Side-chain swaps in a minibinder against an Acinetobacter PPM-type phosphatase domain-containing protein

The starting design is a 94-residue minibinder that lays its strands across a helix and neighbouring strands of its target, a PPM-type phosphatase domain-containing protein from Acinetobacter. All structures and binding effects here are computed rather than measured, and may be mistaken.

Starting design: MEKRFRVRAVVPELGLRIDAEIPAPPFKPVDLPGKTYLFQRRAVVRSTDGQPVLIENLHFLPDDPSARARFTFVTADGRRVGPSANAPVRAEEA

Target: MNTPIIVVENLYSSFGADNADYLTCPKTNKEIYFITDGHSQRNGSADLVDKFEIYLTANFNIELIDEENVEVEINKCFSDFREATKRVLPRAAMCFVLVVKINNFLHVFHLGDCRLGRFSHNGIEWITEPHLVVLQDQPGMTEEELRLNEYNHIVYKLFSVNKPRKPDYFKYEIDGSEYILATDGFWKLTQEKQQLLLNNKFTQLSDDVAFIRFSISSNLIK

Modelled complex:
């Protein structure tokens, strides 16, 4: 199994922070990959991101997840996490994508403007549609049009501690060998700047950035 | 008085071993239902071979061996130079 590549760089200039991490269970060949982006204007959102890291990586039992229960169990995980945090972080919020790999499928859960993509010969092909007001108003924008739109930061749903929200969920048949989860500090960059970051060469950041890229081994999984 | 922790890990995926004290002003308590973790978001230490290593998301319960962190080789100026790997960690008050 190839080790995921993770980059997380935070400026610590707002209430938010980015994070990315993963869990594996080699015994059952199950994997979880996730990315979080704490809201820059909601108090406690960086702490929410930190609590979620621990909640998921220290407490979640990946062995109990299967194709029949994954939607129910992940939704319960987020509901329980919201209940656990609502007294101490009531104003906090985050965007996320969480992916559970079981057999030949990615089970994708998301709220907000983090994204799941797949690498191809033409760069990154984004799989999730971020929950942006601009995309509700103008579906079919190109990536360049989206990147340049002045309202591309207005999110219409996210994980909010003080309001229950069910994550969007879909099942995606694995169709490539390498995938990426990214926060908006990555996917809003030009393709050239994205490529520099993927090669660990870009050092000038104006915003928090995180991504995790992970591989599906065709020799072991198929 | 400021607490310090000795952190030990073997990270086979990266061919690396850690046995280092983390200078720790301070580990942050993170409260979850029924548990309070000690948490350090980032630290840079040297591996047993003297290479700089970034430790991220170190979290543990004082009496629970389930401590965990993420490890990445870095350059002297802190730039990541390869993949990251999660591994179990043993953290003890120094």
């Amino acid at each position: 199994m190839n080790t995921p590549i993770i980059v997380v760089e935070n400026l610590y200039s707002s209430f938010g922070a980015d994070n990315a991490d993963y869990l594996t269970c080699p015994k059952t060949n199950k994997e979880i990959y996730f990315i979080t982006d704490g809201h820059s204007q909601r108090n406690g959102s960086a702490d929410l991101v930190d609590k979620f890291e621990i909640y998921l990586t220290a407490n979640f039992n990946i062995e109990l997840i299967d194709e029949e229960n994954v939607e129910v169990e992940i939704n319960k995980c987020f509901s329980d996490f919201r209940e656990a945090t609502k007294r101490v972080l009531p104003r906090a919020a985050m965007c996320f994508v969480l992916v559970v790999k079981i057999n030949n499928f990615l089970h994708v859960f998301h709220l907000g403007d983090c994204r799941l993509g797949r690498f191809s010969h033409n760069g990154i092909e984004w799989i999730t549609e971020p929950h942006l007001v601009v995309l509700q108003d103008q579906p079919g924008m190109t990536e360049e049009e989206l990147r340049l739109n002045e309202y591309n930061h207005i999110v219409y749903k996210l994980f909010s501690v003080n309001k229950p929200r069910k994550p969007d969920y879909f099942k995606y048949e694995i169709d490539g060998s390498e995938y990426i989860l990214a926060t908006d500090g990555f996917w809003k960059l030009t393709q050239e700047k994205q490529q520099l970051l993927l090669n660990n060469k870009f050092t000038q950041l104006s915003d928090d950035v995180a991504f995790i890229r992970f591989s599906i081994s065709s020799n072991l999984i198929k | 008085m400021e607490k310090r922790f000795r952190v030990r890990a073997v990270v086979p995926e990266l061919g690396l071993r850690i046995d280092a004290e983390i200078p720790a002003p301070p580990f942050k308590p993170v409260d979850l239902p029924g548990k309070t973790y000690l948490f350090q978001r980032r630290a840079v230490v040297r591996s047993t071979d003297g290479q700089p290593v970034l430790i991220e998301n170190l979290h543990f319960l004082p009496d629970d061996p389930s401590a965990r962190a993420r490890f990445t080789f870095v350059t002297a100026d802190g730039r990541r130079v390869g993949p990251s790997a999660n591994a179990p960690v043993r953290a003890e008050e120094a």

Binder residues V30, L32, Y37, F39 and H59 gather around I54 on the target helix. Beside them, binder K28 and R41 form salt bridges with target D50, while binder K35 and Y37 hydrogen-bond to target N59. Over the target's strands, binder R68, R70 and N86 meet D21, and binder R80 pairs with E9. Each variant below carries one swap in the binder and is compared with the best design so far.

L32E is predicted to be strongly deleterious. The leucine sits on a binder strand and rests against target I54 and Y55, whereas the glutamate variant has no reliable bound arrangement. Burying a carboxylate against these largely nonpolar side chains would cost it its water without supplying a countercharge, which probably explains the result.

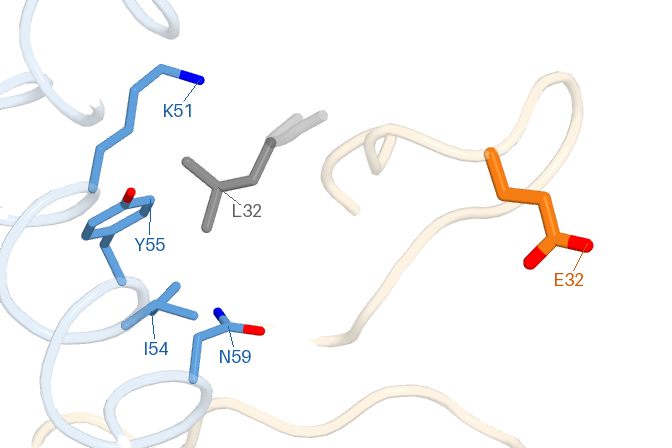
L32E is overlaid on the earlier pose near target K51, I54, Y55 and N59, with the old side chain gray, the new one orange and target residues blue. Each close-up shows one of several predicted models, with close polar atoms joined by dashes; a bond that most other predictions lack is treated as absent in the text.

H59D is also predicted to be highly deleterious. From its strand, the histidine both leans on target I54 and hydrogen-bonds to target T57. With aspartate, the binder's placement becomes uncertain. The shorter side chain lacks a ring to cover the isoleucine, and its charge may be unwelcome near target E53.

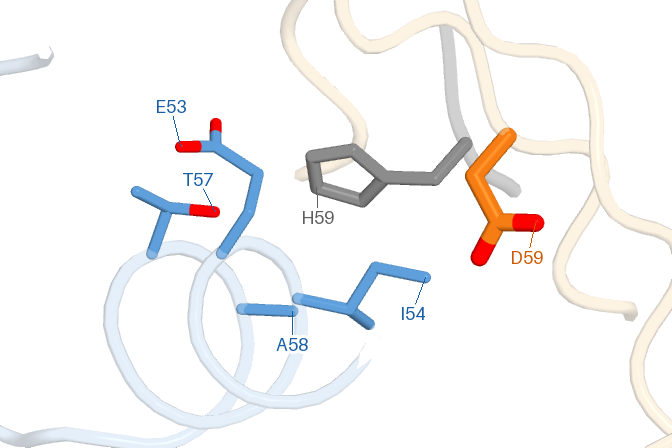
H59D is shown on the earlier pose with target E53, I54, T57 and A58.

For K35N, the predicted effect is severely deleterious. This strand lysine donates a hydrogen bond to target N59, and no dependable complex emerges once it is replaced. Asparagine can form hydrogen bonds too, so the trouble may lie in its shorter reach or the missing positive charge.

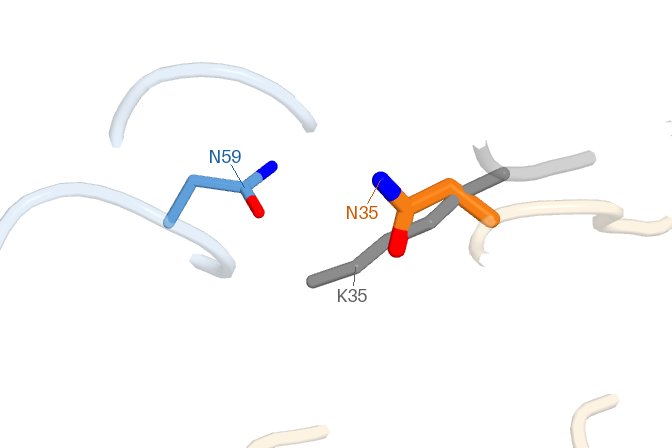
K35N is superimposed on the earlier pose beside target N59.

A large deleterious effect is predicted for R41I. The arginine extends from a binder loop to lie against target Y12 and form a salt bridge with target D50. The isoleucine variant cannot be placed with confidence. Isoleucine offers nonpolar surface but neither length nor charge, suggesting that at least one of these matters here.

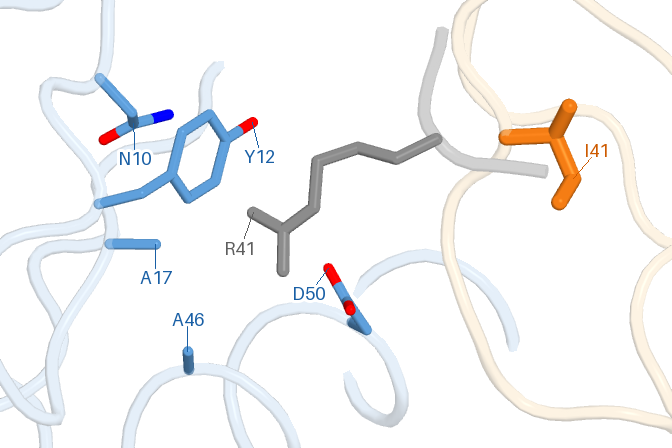
R41I appears on the earlier pose among target N10, Y12, A46 and D50.

A85E is predicted to be markedly deleterious. The alanine, on a binder strand, only grazes target T3, yet the glutamate variant has no well-defined position on the target. So slight a contact does not explain the outcome, though there may be little room for a larger, charged group.

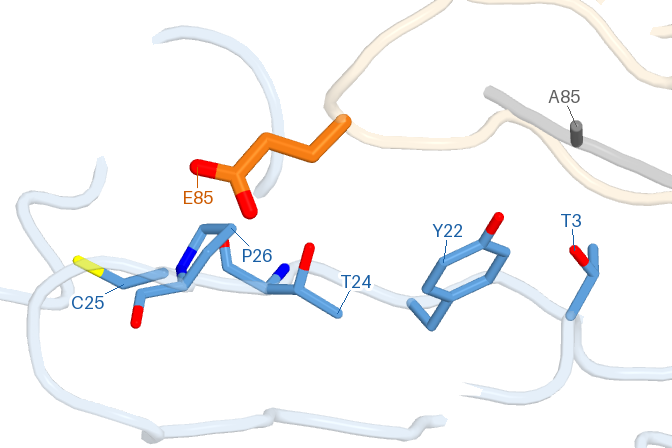
A85E is laid onto the earlier pose near target T3, Y22 and T24.

N86L is predicted to be neutral, and the starting design remains the best so far. The strand asparagine hydrogen-bonds to target D21 and touches target Y22. Leucine gives up that bond but stays against Y22 and bonds to it through its own backbone. Elsewhere, binder R68 loses its salt bridge with target D21, binder N57 gains hydrogen bonds to target D21 and E53, and the backbones of binder S84 and target P4 become hydrogen-bonded. The gains and losses plausibly cancel.

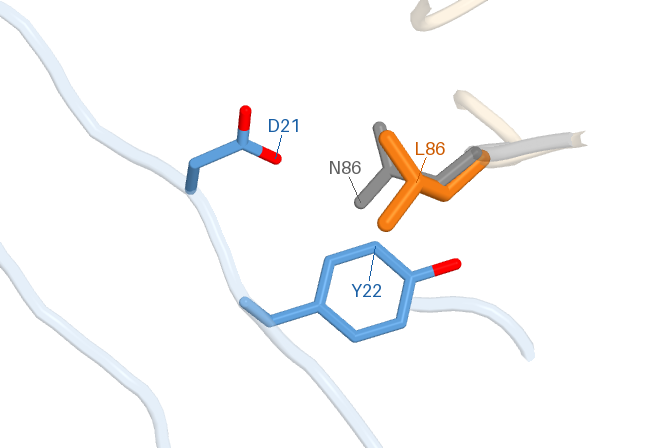
N86L is shown with target D21 and Y22.

The V30D swap is expected to be strongly deleterious. Valine on this strand nestles against target K51 and I54, while aspartate leaves the binding mode unresolved. An acid could in principle pair with the lysine, but the site seems to need nonpolar contact with the isoleucine and the lysine's hydrocarbon stem.

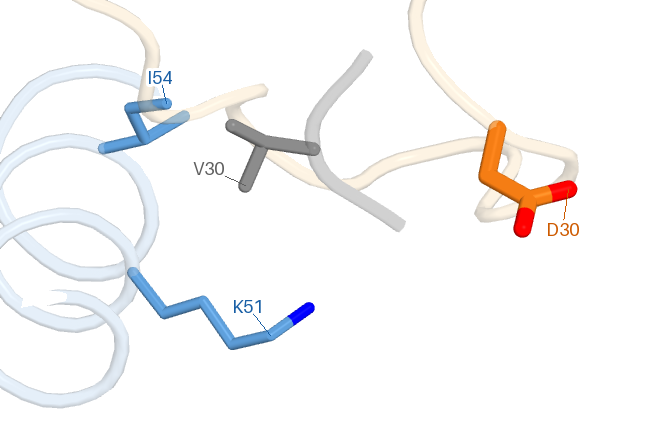
V30D is overlaid on the earlier pose next to target K51 and I54.

P83V is likewise predicted to be very deleterious. The loop proline makes only glancing contact with target I5, and the valine variant yields no trustworthy pose. The contacts do not account for this, although removing proline's ring could alter the shape of the loop.

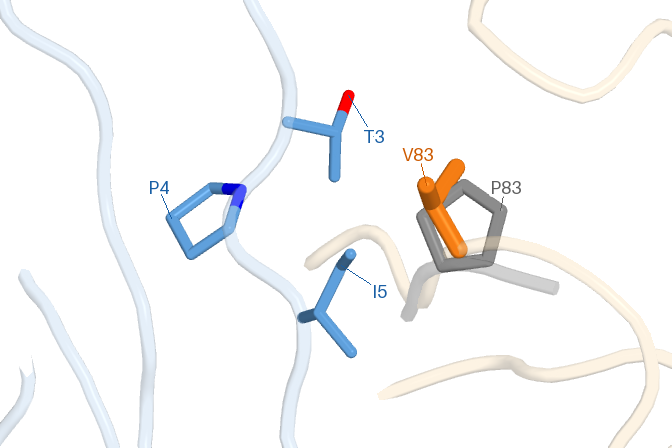
P83V is placed on the earlier pose alongside target T3, P4 and I5.

With Y37I, the prediction is sharply deleterious. The strand tyrosine spans target I54 and A58 and hydrogen-bonds to target N59, but the variant's fit to the target is uncertain. Isoleucine is shorter and has no hydroxyl, so hydrophobic character alone appears unable to replace a long ring with a polar tip.

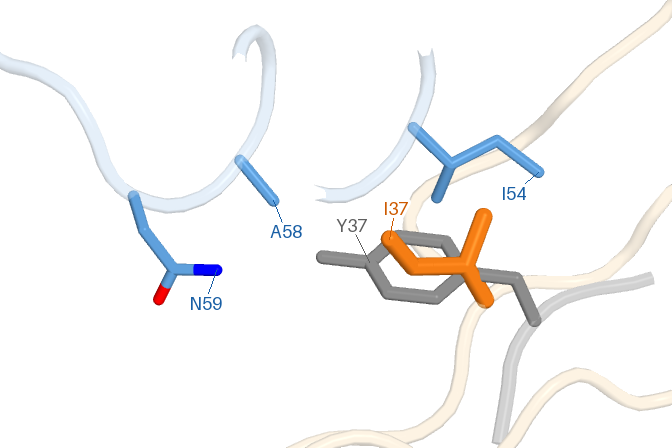
Y37I is drawn with target I54, A58 and N59.

R80A is predicted to be beneficial and is carried forward as the best design so far. The loop arginine lies against target V7, hydrogen-bonds to the backbone of target V8, pairs with target E9 and bonds through its own backbone to target N200. Alanine merely brushes E9 and N200. In exchange, binder R79 settles against target F202, binder V81 meets target N200, and binder S84 forms a backbone-to-backbone hydrogen bond with target P4. Removing the bulky arginine may let the whole loop sit better, so a residue rich in contacts is not necessarily the best choice for its position.

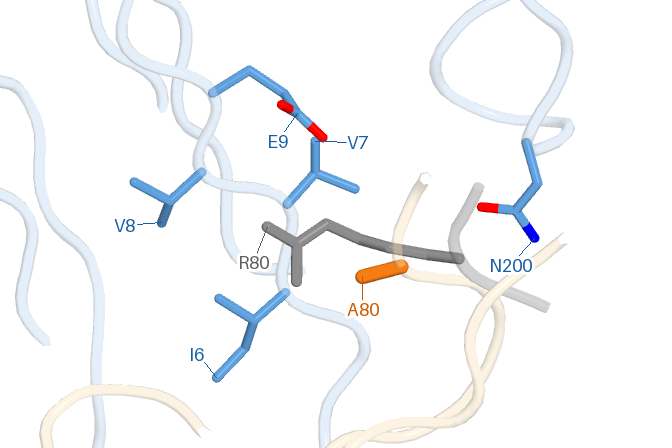
R80A is shown among target V7, V8, E9 and N200.

On this new background, G82E is predicted to be strongly deleterious. The loop glycine lightly touches target I5 and N200. Glutamate makes fuller contact with I5, but binder S84 loses its backbone bond to target P4 and its contact with target I6, and the backbone of binder N86 loses its bond to target Y22. Glycine's small size or backbone freedom probably allows this stretch to lie close to the target.

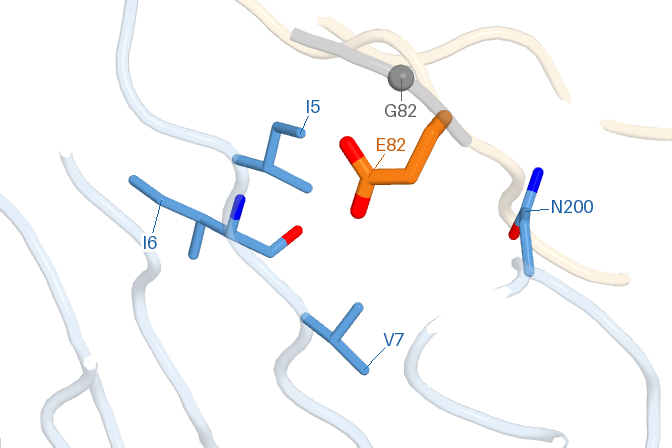
G82E is shown beside target I5, I6, V7 and N200.

V30H has a heavily deleterious predicted effect. Valine's contacts with target K51 and I54 give way to a complex that cannot be modelled reliably. Together with the aspartate result, this suggests that the strand position suits a compact nonpolar side chain better than either a small acid or a larger polar ring.

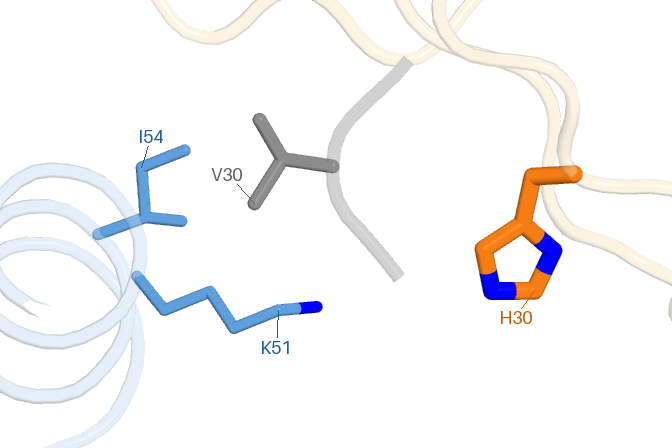
V30H is superimposed on the earlier pose with target K51 and I54.

P83I comes out neutral in the prediction and is not kept. The loop proline now skims target T3, P4 and I5, while isoleucine rests more fully on T3. Since the chemically similar valine fares so poorly, neither a strict need for proline nor a dislike of branched side chains fits both results. The presence of R80A here might matter, but the comparison does not isolate it.

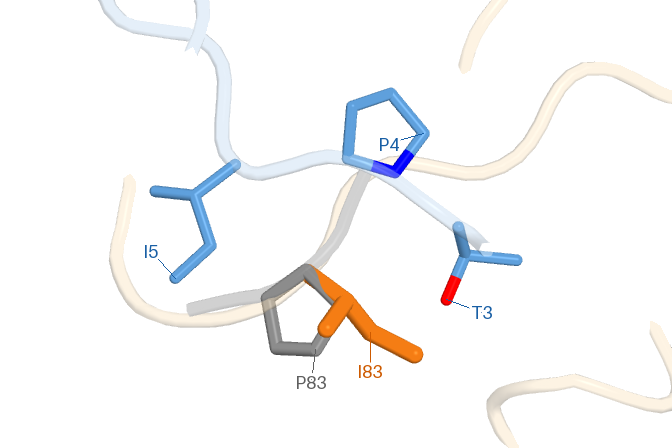
P83I is drawn with target T3, P4 and I5.

R79E is predicted to be deleterious by a wide margin. The loop arginine lies against target F202, whereas glutamate finds no lasting partner. Binder V81 also parts from target N200 and binder L32 from target K51, although binder Y37 gains a hydrogen bond to target N59, a contact that comes and goes between designs. Arginine's flat, positive end suits an aromatic face much better than a carboxylate does, so it may help anchor this loop.

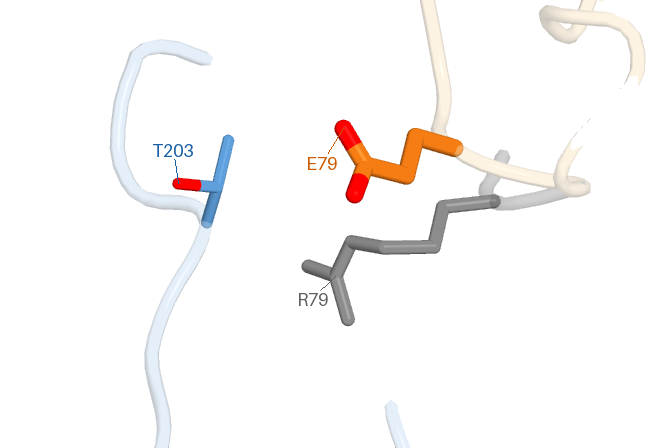
R79E is shown near target T203, with the old binder laid onto the new pose.

A beneficial effect is predicted for P33L, which joins R80A in the best design so far. The proline, in a binder loop, contacts target A84. Leucine instead lies against target Y55 and N59. Binder Y37 gains its hydrogen bond to target N59, while binder L32 loses contact with target K51. The likely advantage is that leucine extends the nonpolar cover along the target helix, next to where binder L32 already sits.

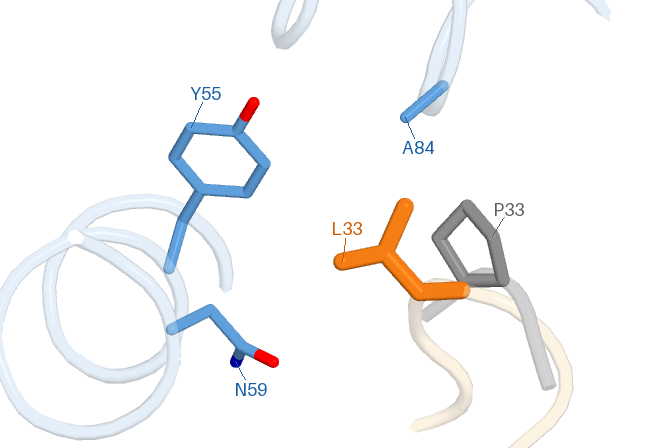
P33L is shown with target Y55, N59 and A84.

G82E, now made in the P33L/R80A design, is again predicted to be highly deleterious. As before, the glycine's faint contacts with target I5 and N200 become a firmer glutamate contact with I5, and binder S84 separates from target I6. This time binder Y37 also loses its bond to target N59, and binder R41 leaves target Y12. The same outcome on two backgrounds supports the idea that glutamate here disturbs how the binder is seated.

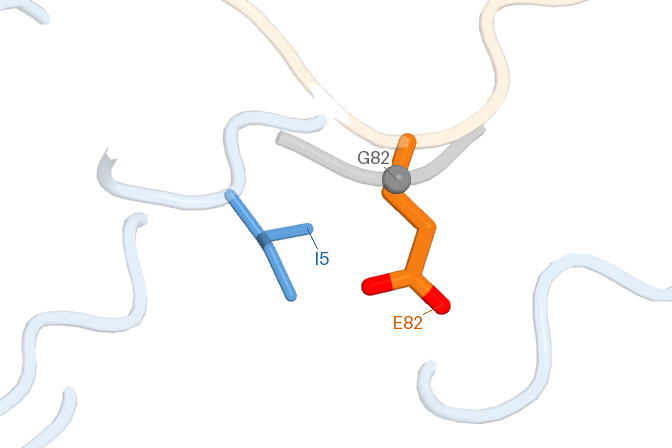
G82E is drawn next to target I5.

The prediction for R41W is severely deleterious. The loop arginine touches target Y12 and pairs with target D50, and with tryptophan no convincing bound pose remains. An indole could stack against a tyrosine but cannot form the salt bridge. Because aliphatic and aromatic replacements both fare badly, the positive charge is probably an important part of what arginine supplies.

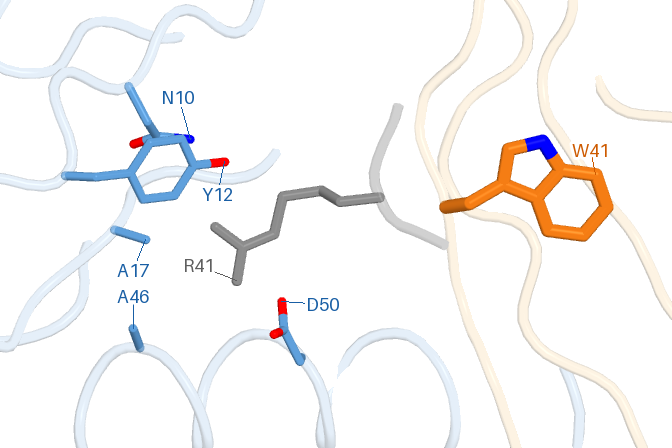
R41W is overlaid on the earlier pose among target N10, Y12, A46 and D50.

E56N is predicted to be neutral and is not adopted. The strand glutamate scarcely reaches target V8, and asparagine makes no persistent contact. Binder R41 gains contact with target D50, and binder S84 gains a hydrogen bond to the backbone of target P4 but leaves target I6. Binder R42 loses its bond to the backbone of target V8. The position appears peripheral, with the surrounding changes roughly in balance.

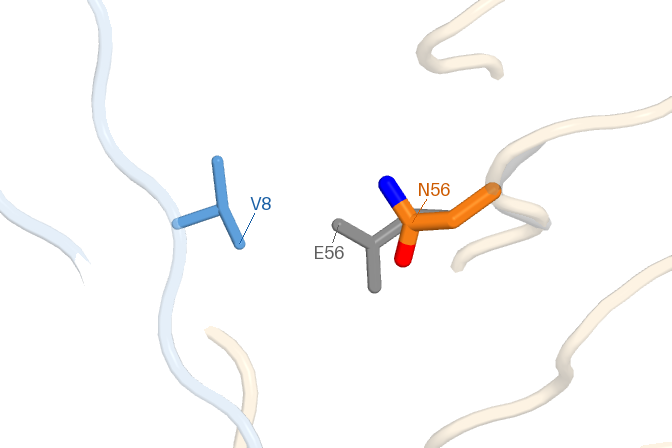
E56N is shown beside target V8.

The best design overall is P33L/R80A. Together, the two swaps are predicted to be strongly beneficial relative to the start, and the interface is modelled with confidence.

Final design: MEKRFRVRAVVPELGLRIDAEIPAPPFKPVDLLGKTYLFQRRAVVRSTDGQPVLIENLHFLPDDPSARARFTFVTADGRAVGPSANAPVRAEEA

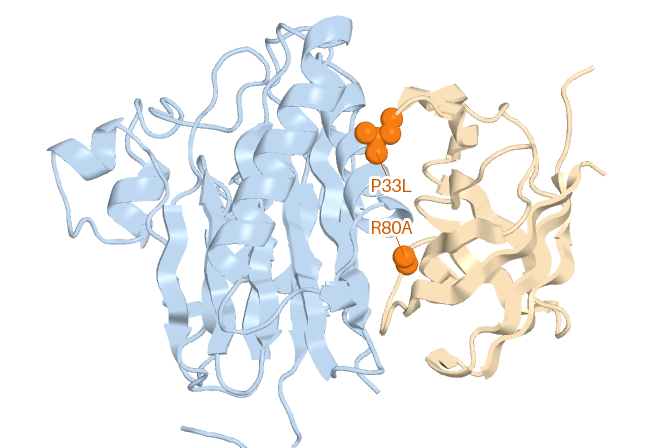
The whole final complex is shown with the target pale blue, the binder pale orange and the side chains changed by P33L/R80A as orange spheres.

The predictions favor a binder that covers target I54 and Y55 with nonpolar side chains: a compact valine at binder position 30 and leucines at 32 and 33, with binder F39 alongside. At binder positions 37 and 59 they favor rings that can also hydrogen-bond, here tyrosine to target N59 and histidine to target T57. Around this core, long basic side chains meet the target's acids, notably binder R41 at target D50. Binder K28, R68 and R70 make similar pairs but are untested. Lysine is preferred to asparagine at binder position 35 in the starting design, although it is not among the final design's main contacts.

In the binder loop that runs past both ends of the target chain, the favored pattern is arginine at 79 against target F202, a small alanine at 80 and glycine at 82, with binder S84 lying along target P4 and I6. The predictions argue against acids at binder positions 30, 32, 59, 79, 82 and 85, against histidine at 30, and against trading binder Y37 for isoleucine or binder R41 for a hydrophobic residue. They also favor judging a swap by the whole interface, since the contacts its neighbours gain or lose can seemingly outweigh its own.